# A nanobody against a JAB domain-containing protein

The nanobody covers a surface where the two ends of its target, a JAB domain-containing protein, lie side by side. This patch takes in the N-terminal strand, the start of the following helix and the C-terminal strand, and it mixes charged groups with exposed hydrophobic side chains. All structures and outcomes here are predictions from a model, plausible but untested by experiment.

Target sequence: MWLIKKNTLQMIMEASKDSYPKEFGALLRAEGNIIYEIALVPGTIQSERYTLFYMYNKPIDFSIVGSVHSHPSGVTLPSDEDLHMFSMTGSVHIIVGYPFNLENYSAYDRSGNRIQVDIL

Starting nanobody: EVQLVESGGGVVQPGGSLRLSCAASGFTIGDYAMSWVRQAPGKGPEWVSSITAYRGNTLYADSVKGRFTISRDNSKNTLYLQMNSLRPEDTALYYCAKESGHSIRDFDYSSQGTLVTVSS

Numbering is sequential along each chain and follows no antibody scheme. At the start, the binder's CDR2 lies along the C-terminal strand, with T52, R55 and N57 gathered around target D118. CDR1 meets target K6. CDR3 runs past target K5 and N7 and sets its I104 against target E31, I34 and Y36. Each mutant is made from, and compared with, the best design so far, which I call the template.

## Around target D118 and N7

T52R with N57R renders the binder less potent in its predicted binding. The original threonine and asparagine both hydrogen-bond to target D118. Arginine might seem a natural partner for that carboxylate, but the mutant finds no reliable binding position. Two more long cations beside binder R55 may crowd the site and repel one another. The template stays as it is.

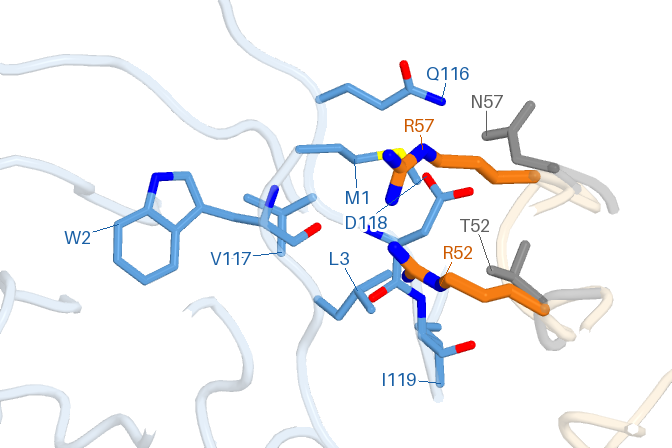
T52R and N57R laid onto the template's pose near target M1, Q116 and D118, with old side chains gray, new ones orange and target residues blue. In every panel, a dashed line is a polar contact in that particular model; the text follows the consensus of the predictions, so the two can differ.

Taken together, N57Y, G101E and H102R appear to favor binding strongly in the model. Binder Y57 gives up the asparagine's hydrogen bond and lies against target M1 and D118. Binder E101 keeps the backbone bond to target N7, while R102 rests against N7 where histidine hydrogen-bonded. Binder S100 gains a backbone bond to target K5, although T52 and R55 lose hydrogen bonds and E99 leaves target L120. Broader aromatic contact and a less flexible CDR3 could both contribute. This mutant becomes the template.

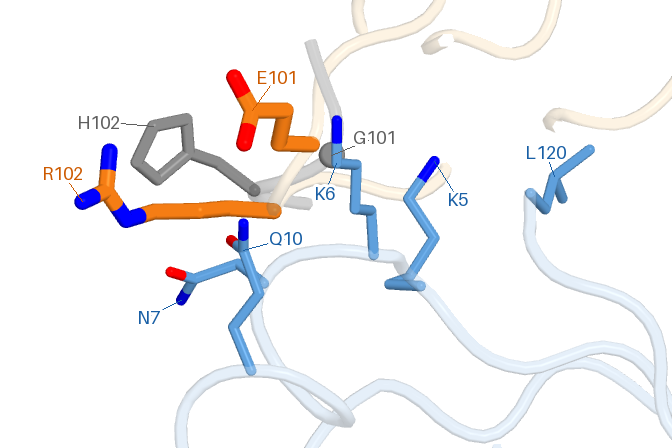
G101E and H102R beside target K5, K6, N7 and Q10.

Put simply, R55Q with E101F is predicted to make the binder stick far less tightly. Glutamine cannot keep the arginine's salt bridge to target D118, and phenylalanine puts a hydrophobic ring where the binder's backbone bonds to target N7. No dependable complex emerges to show which matters more, and neither is kept.

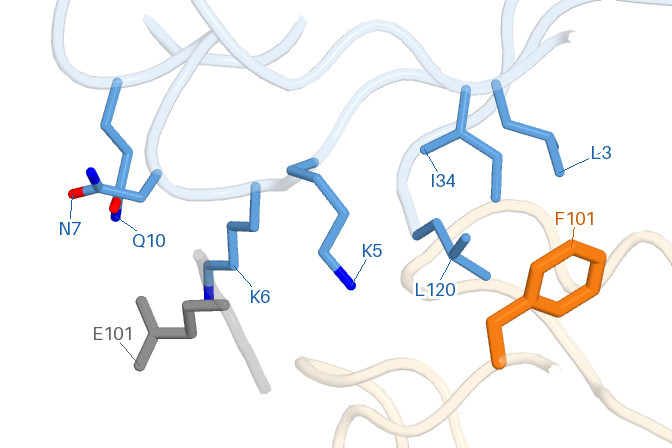
E101F superimposed on the template's pose, near target K5, K6 and N7.

What Y57T, R102D and I104L produce is weaker computed binding. Binder T57 still touches target M1 and now hydrogen-bonds to Q116 and D118. Binder D102 hydrogen-bonds to target N7, and L104 meets the same residues as isoleucine. The contacts do not explain the loss, but they do warn against judging a design by its added hydrogen bonds. The template stands.

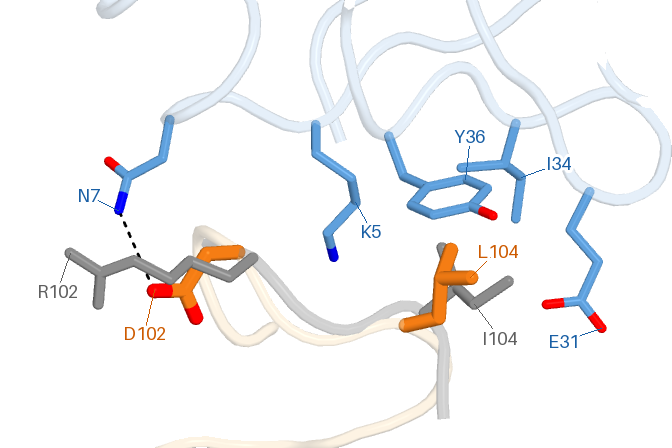
I104L and R102D with target N7, E31, I34 and Y36.

Predicted engagement of the target by the T52H and R105N mutant wanes sharply. In this template, binder T52 fits against target D118 and I119, whereas R105 has no lasting partner. The mutant cannot be placed with confidence and is dropped. I suspect the histidine ring is too large for the threonine's site, though a change in CDR3 shape is also possible.

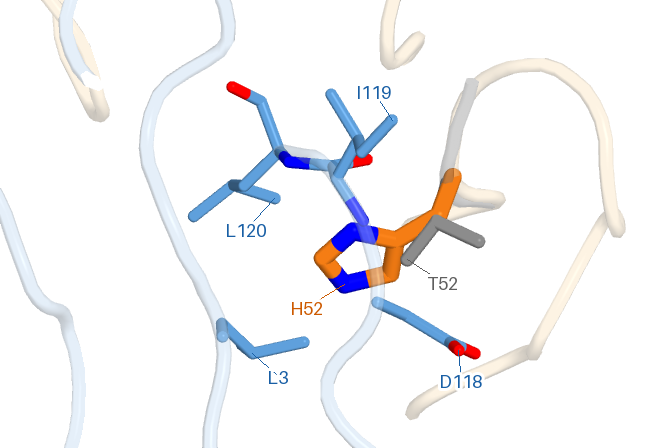
T52H overlaid on the template's pose, among target L3, D118, I119 and L120.

## Target K6 and the flanks of the site

G30R and Y32E, applied to the template, yield what is predicted to be a tighter binder. Where glycine had no steady contact, binder R30 forms a salt bridge with target E103. Binder E32 turns the tyrosine's simple contact with target K6 into another salt bridge. Nearby, binder Y54 loses its hydrogen bond to K6 but reaches target E103, and binder T52 regains its bond to target D118. Matching the neighboring opposite charges probably explains the gain, and both replacements are carried forward.

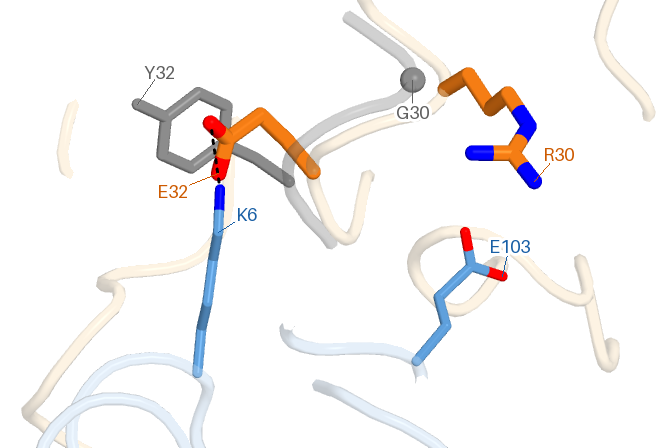
Y32E and G30R with target K6 and E103.

R102W with I104Q renders the binder much less potent in the model. Binder R102 only grazes target K5 and N7, while I104 sits against target E31, I34 and Y36. The mutant has no convincing docked position and is set aside. A polar amide plausibly suits that largely hydrophobic patch poorly, but the bulky tryptophan may share the blame.

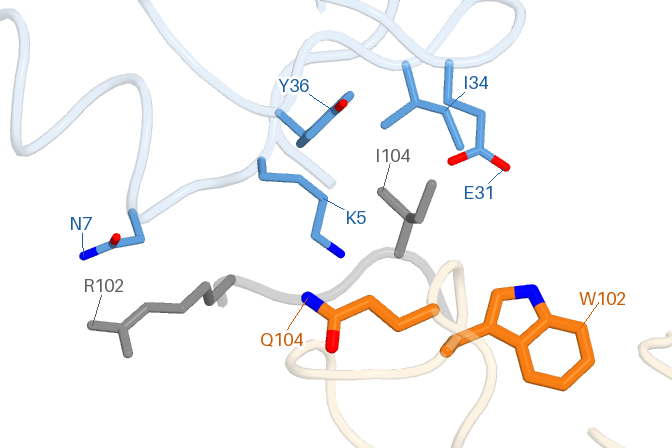
I104Q and R102W laid onto the template's pose, near target N7, E31, I34 and Y36.

As a pair, R55Y and Y57N appear to disfavor predicted binding. Binder Y55 touches target D118 but cannot replace the arginine's salt bridge. Binder N57 recovers its original hydrogen bond to D118 at the expense of contact with target M1. Farther off, binder R30 and Y54 both lose hold of target E103. The restored hydrogen bond seems poor compensation, and the template is unchanged.

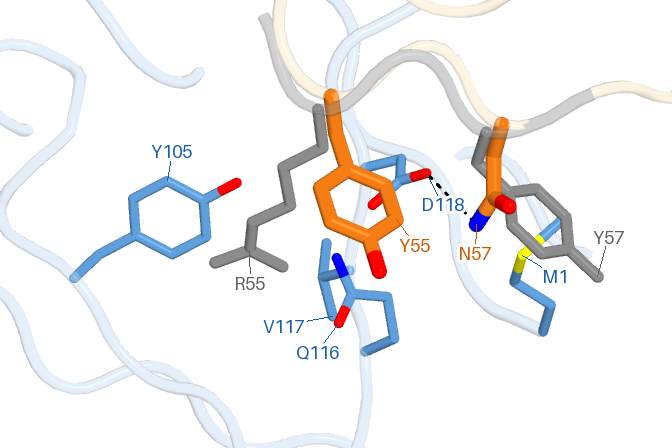
Y57N and R55Y beside target M1, Y105, Q116 and D118.

Y57N, L59F and S100F are expected to make the binder stick much less tightly. In the template, Y57 covers target M1 and D118, L59 meets target L3, and S100 makes a backbone bond to target K5. Removing one ring while introducing two others may spoil the fit of both CDR2 and CDR3. The model settles on no clear arrangement, and the mutant is discarded.

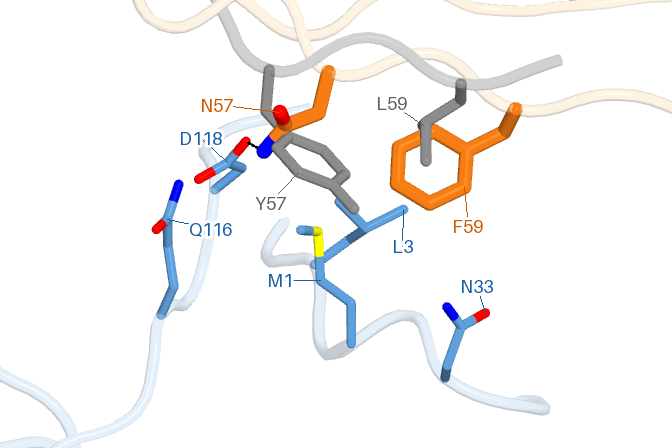
Y57N and L59F with target M1, L3, Q116 and D118.

The result of E32R with I104R is far weaker predicted binding. The first replacement puts a positive charge where glutamate paired with target K6. The second puts one where isoleucine lay against target I34 and Y36, and the adjacent target E31 apparently offers no rescue. Both look unfavorable, though there is no trustworthy structure to check, and neither is retained.

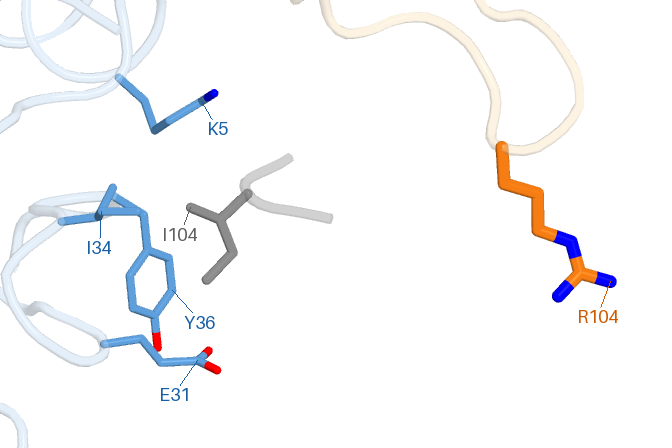
I104R superimposed on the template's pose, near target K5, E31, I34 and Y36.

## The patch at target E31, I34 and Y36

Modelled engagement by the R105H and F107Y mutant intensifies. Binder R105, which in the current template forms a salt bridge with target E31, gives way to a histidine that hydrogen-bonds to the same glutamate. Binder position 107 has no steady target contact with either ring. The contacts alone do not explain the gain, which might come from how CDR3 is supported. This mutant is the new template.

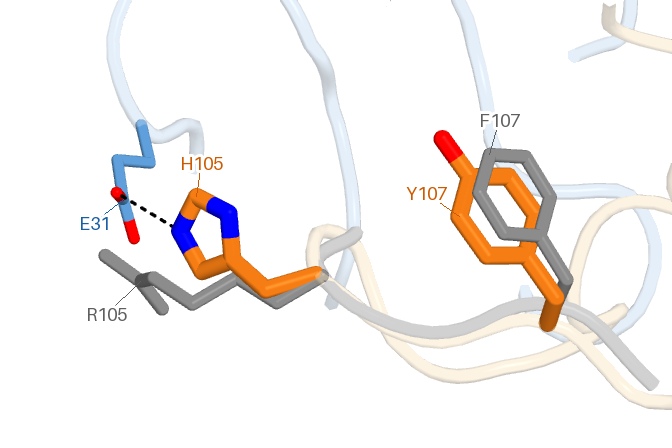
R105H and F107Y shown with target E31.

I104L and H105K, applied to this template, yield a far looser binder by prediction. Leucine keeps the isoleucine's partners and also touches target K5. Lysine, despite its complementary charge, fails to hold target E31 as histidine did, and binder Y57 slips away from target Q116. Either the lost hydrogen bond or the different branching of leucine could be responsible. Both replacements are dropped.

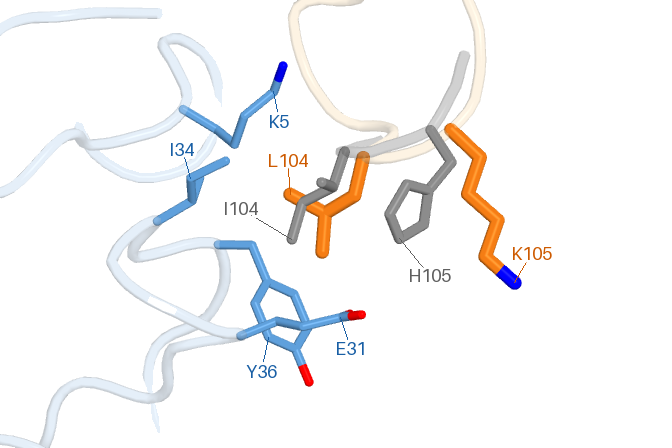
I104L and H105K beside target K5, E31, I34 and Y36.

T52R with I104Y renders the binder far less potent in its computed binding. Binder T52 hydrogen-bonds to target D118 and nestles against I119, while binder I104 occupies the patch around target I34. Both compact, beta-branched residues give way to much larger ones, and no well-defined complex results. Crowding is a reasonable guess at either site, and the template stays.

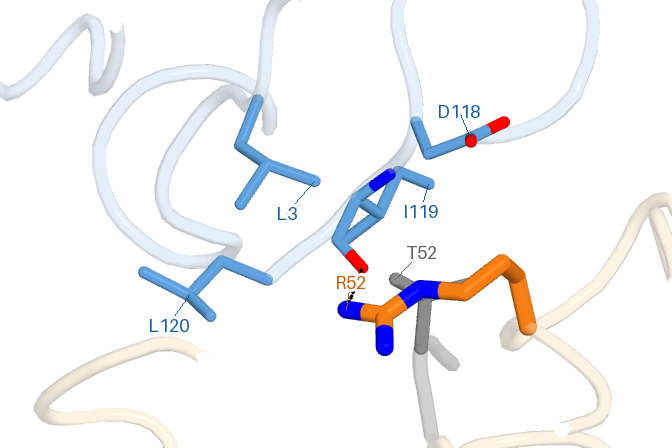
T52R among target L3, D118, I119 and L120.

In combination, E101Y and I104L appear to disfavor binding in the model. By now binder E101 makes a salt bridge to target K6 and backbone bonds to both K6 and N7. Tyrosine touches both residues, but of those polar links it keeps only the one to N7. Leucine again reaches target K5, while binder T52 loses its bond to target D118 and its contact with I119. The lost polar interactions may outweigh the added surface, and the mutant is not kept.

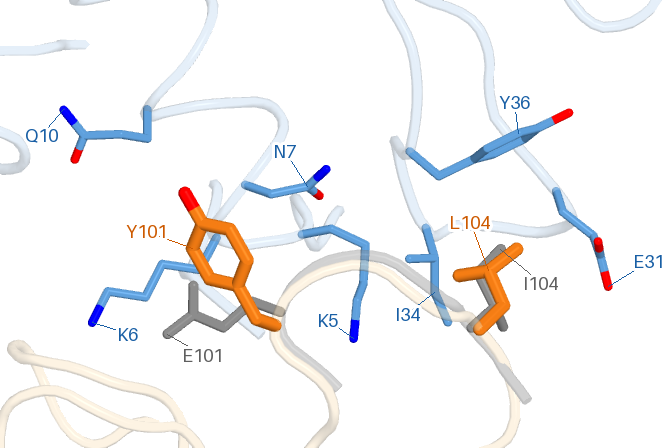
I104L and E101Y with target K5, K6, N7, I34 and Y36.

In short, T52I, S100G and I104L are predicted to make the binder stick far less tightly. Isoleucine at binder position 52 keeps threonine's branching but lacks the hydroxyl for target D118. Glycine could in principle preserve the backbone bond from binder S100 to target K5, but it may loosen CDR3 just as leucine alters the fit against target I34. The binding geometry becomes uncertain, and the template is retained.

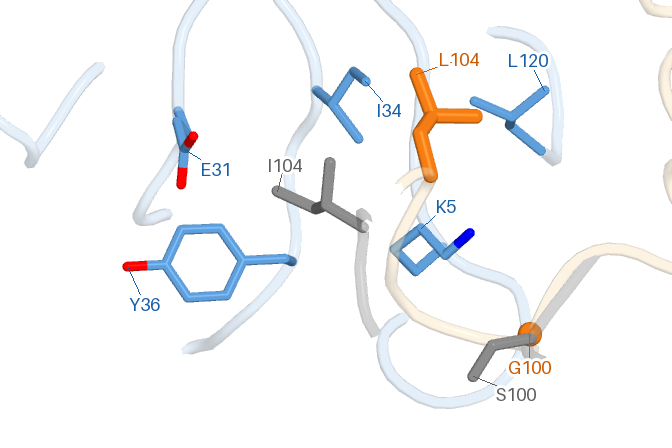
I104L and S100G overlaid on the template's pose, near target K5, I34, Y36 and L120.

## Between target I119 and K6

What A53Y and E99Y produce is much weaker predicted binding. Binder A53 lies against target I119, with their backbones hydrogen-bonded, which probably leaves little room for a ring. Replacing binder E99 also removes its salt bridge to target K5. The model cannot seat this mutant reliably, and it goes no further.

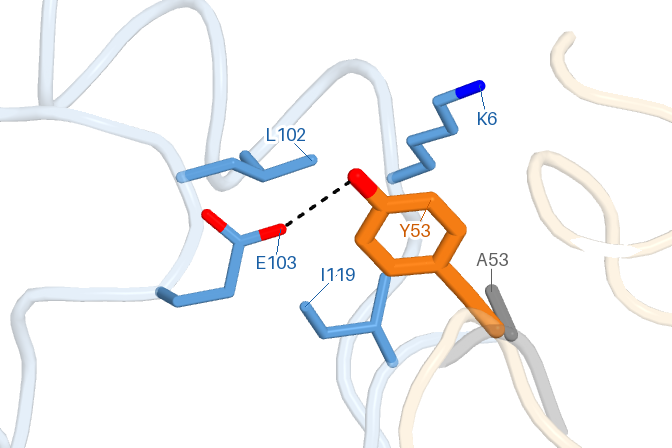
A53Y beside target K6, L102, E103 and I119.

Computed engagement by the A53L and L59V mutant falls steeply. Binder L53 keeps the backbone bond to target I119 and now also presses on K6, while binder V59 still meets target L3. Binder R55 and Y57 gain hydrogen bonds, but CDR1 suffers: R30 loses its salt bridge to target E103, and binder D31 and E32 lose their bonds to target K6. My reading is that the leucine intrudes on K6 and disturbs the network around it. The template stands.

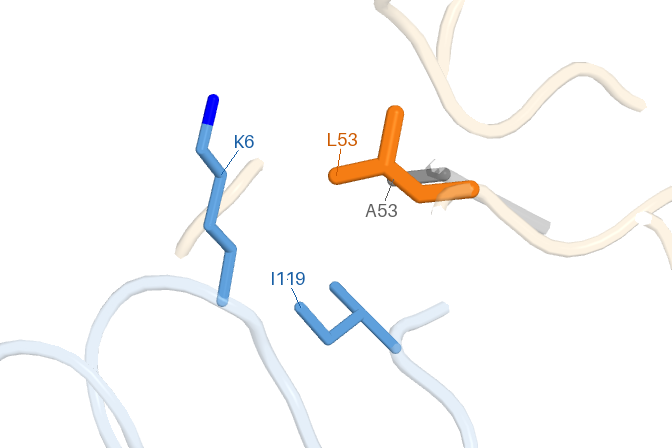
A53L with target K6 and I119.

S50W and Y54R together yield what is expected to be a far looser binder. Binder S50 only brushes target L120, but that need not mean there is space for tryptophan. Binder Y54 spreads its ring across target K6, L102, E103 and I119, and arginine would trade that surface for a positive charge near the lysine. No credible complex is available to separate these effects, and neither replacement is adopted.

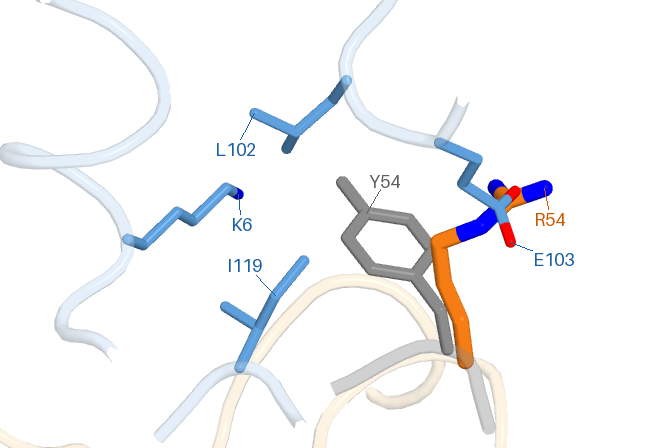
Y54R laid onto the template's pose, near target K6, L102, E103 and I119.

## The interface as a whole

The best design carries G30R, Y32E, N57Y, G101E, H102R, R105H and F107Y, and it is predicted to bind far better than the starting nanobody.

Final sequence: EVQLVESGGGVVQPGGSLRLSCAASGFTIRDEAMSWVRQAPGKGPEWVSSITAYRGYTLYADSVKGRFTISRDNSKNTLYLQMNSLRPEDTALYYCAKESERSIHDYDYSSQGTLVTVSS

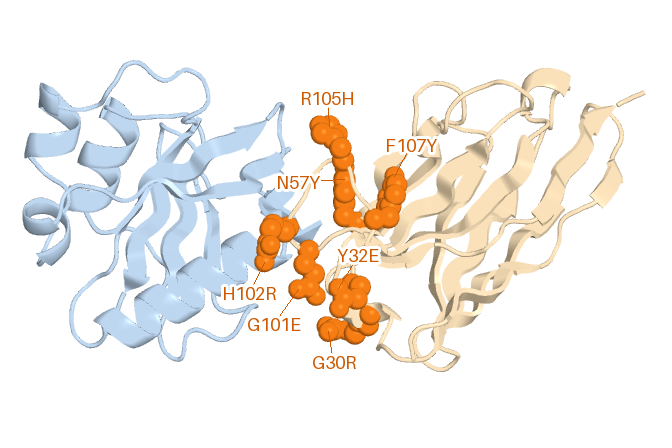
The final complex, with the target pale blue, the binder pale orange and the side chains that differ from the start as orange spheres.

Every mutant combines replacements, so the preferences of single positions remain inferences. Around the target's lysines, the predictions favor complementary charge: binder E32 and E101 for target K6, binder E99 for target K5, and binder R30 for the nearby target E103. Backbone hydrogen bonds from CDR3 to target K5, K6 and N7 accompany these pairs.

Along the C-terminal strand, they favor small binder residues close in, namely threonine at 52 for target D118 and alanine at 53 against target I119. Around these sit the binder's tyrosines at 54 and 57, which supply broad contact, and its arginine at 55, which pairs with D118. On the other flank, they favor binder I104 against target I34 and Y36, and binder H105 bonded to target E31, with Y107 further along CDR3.

The predictions argue against enlarging binder positions 52 and 53, removing or reversing the charges that face target K5, K6 and D118, and replacing binder I104, since even leucine there appears only in mutants that fare worse. A new hydrogen bond or a matching charge is no guarantee of a gain, and each has to be weighed against the contacts it displaces.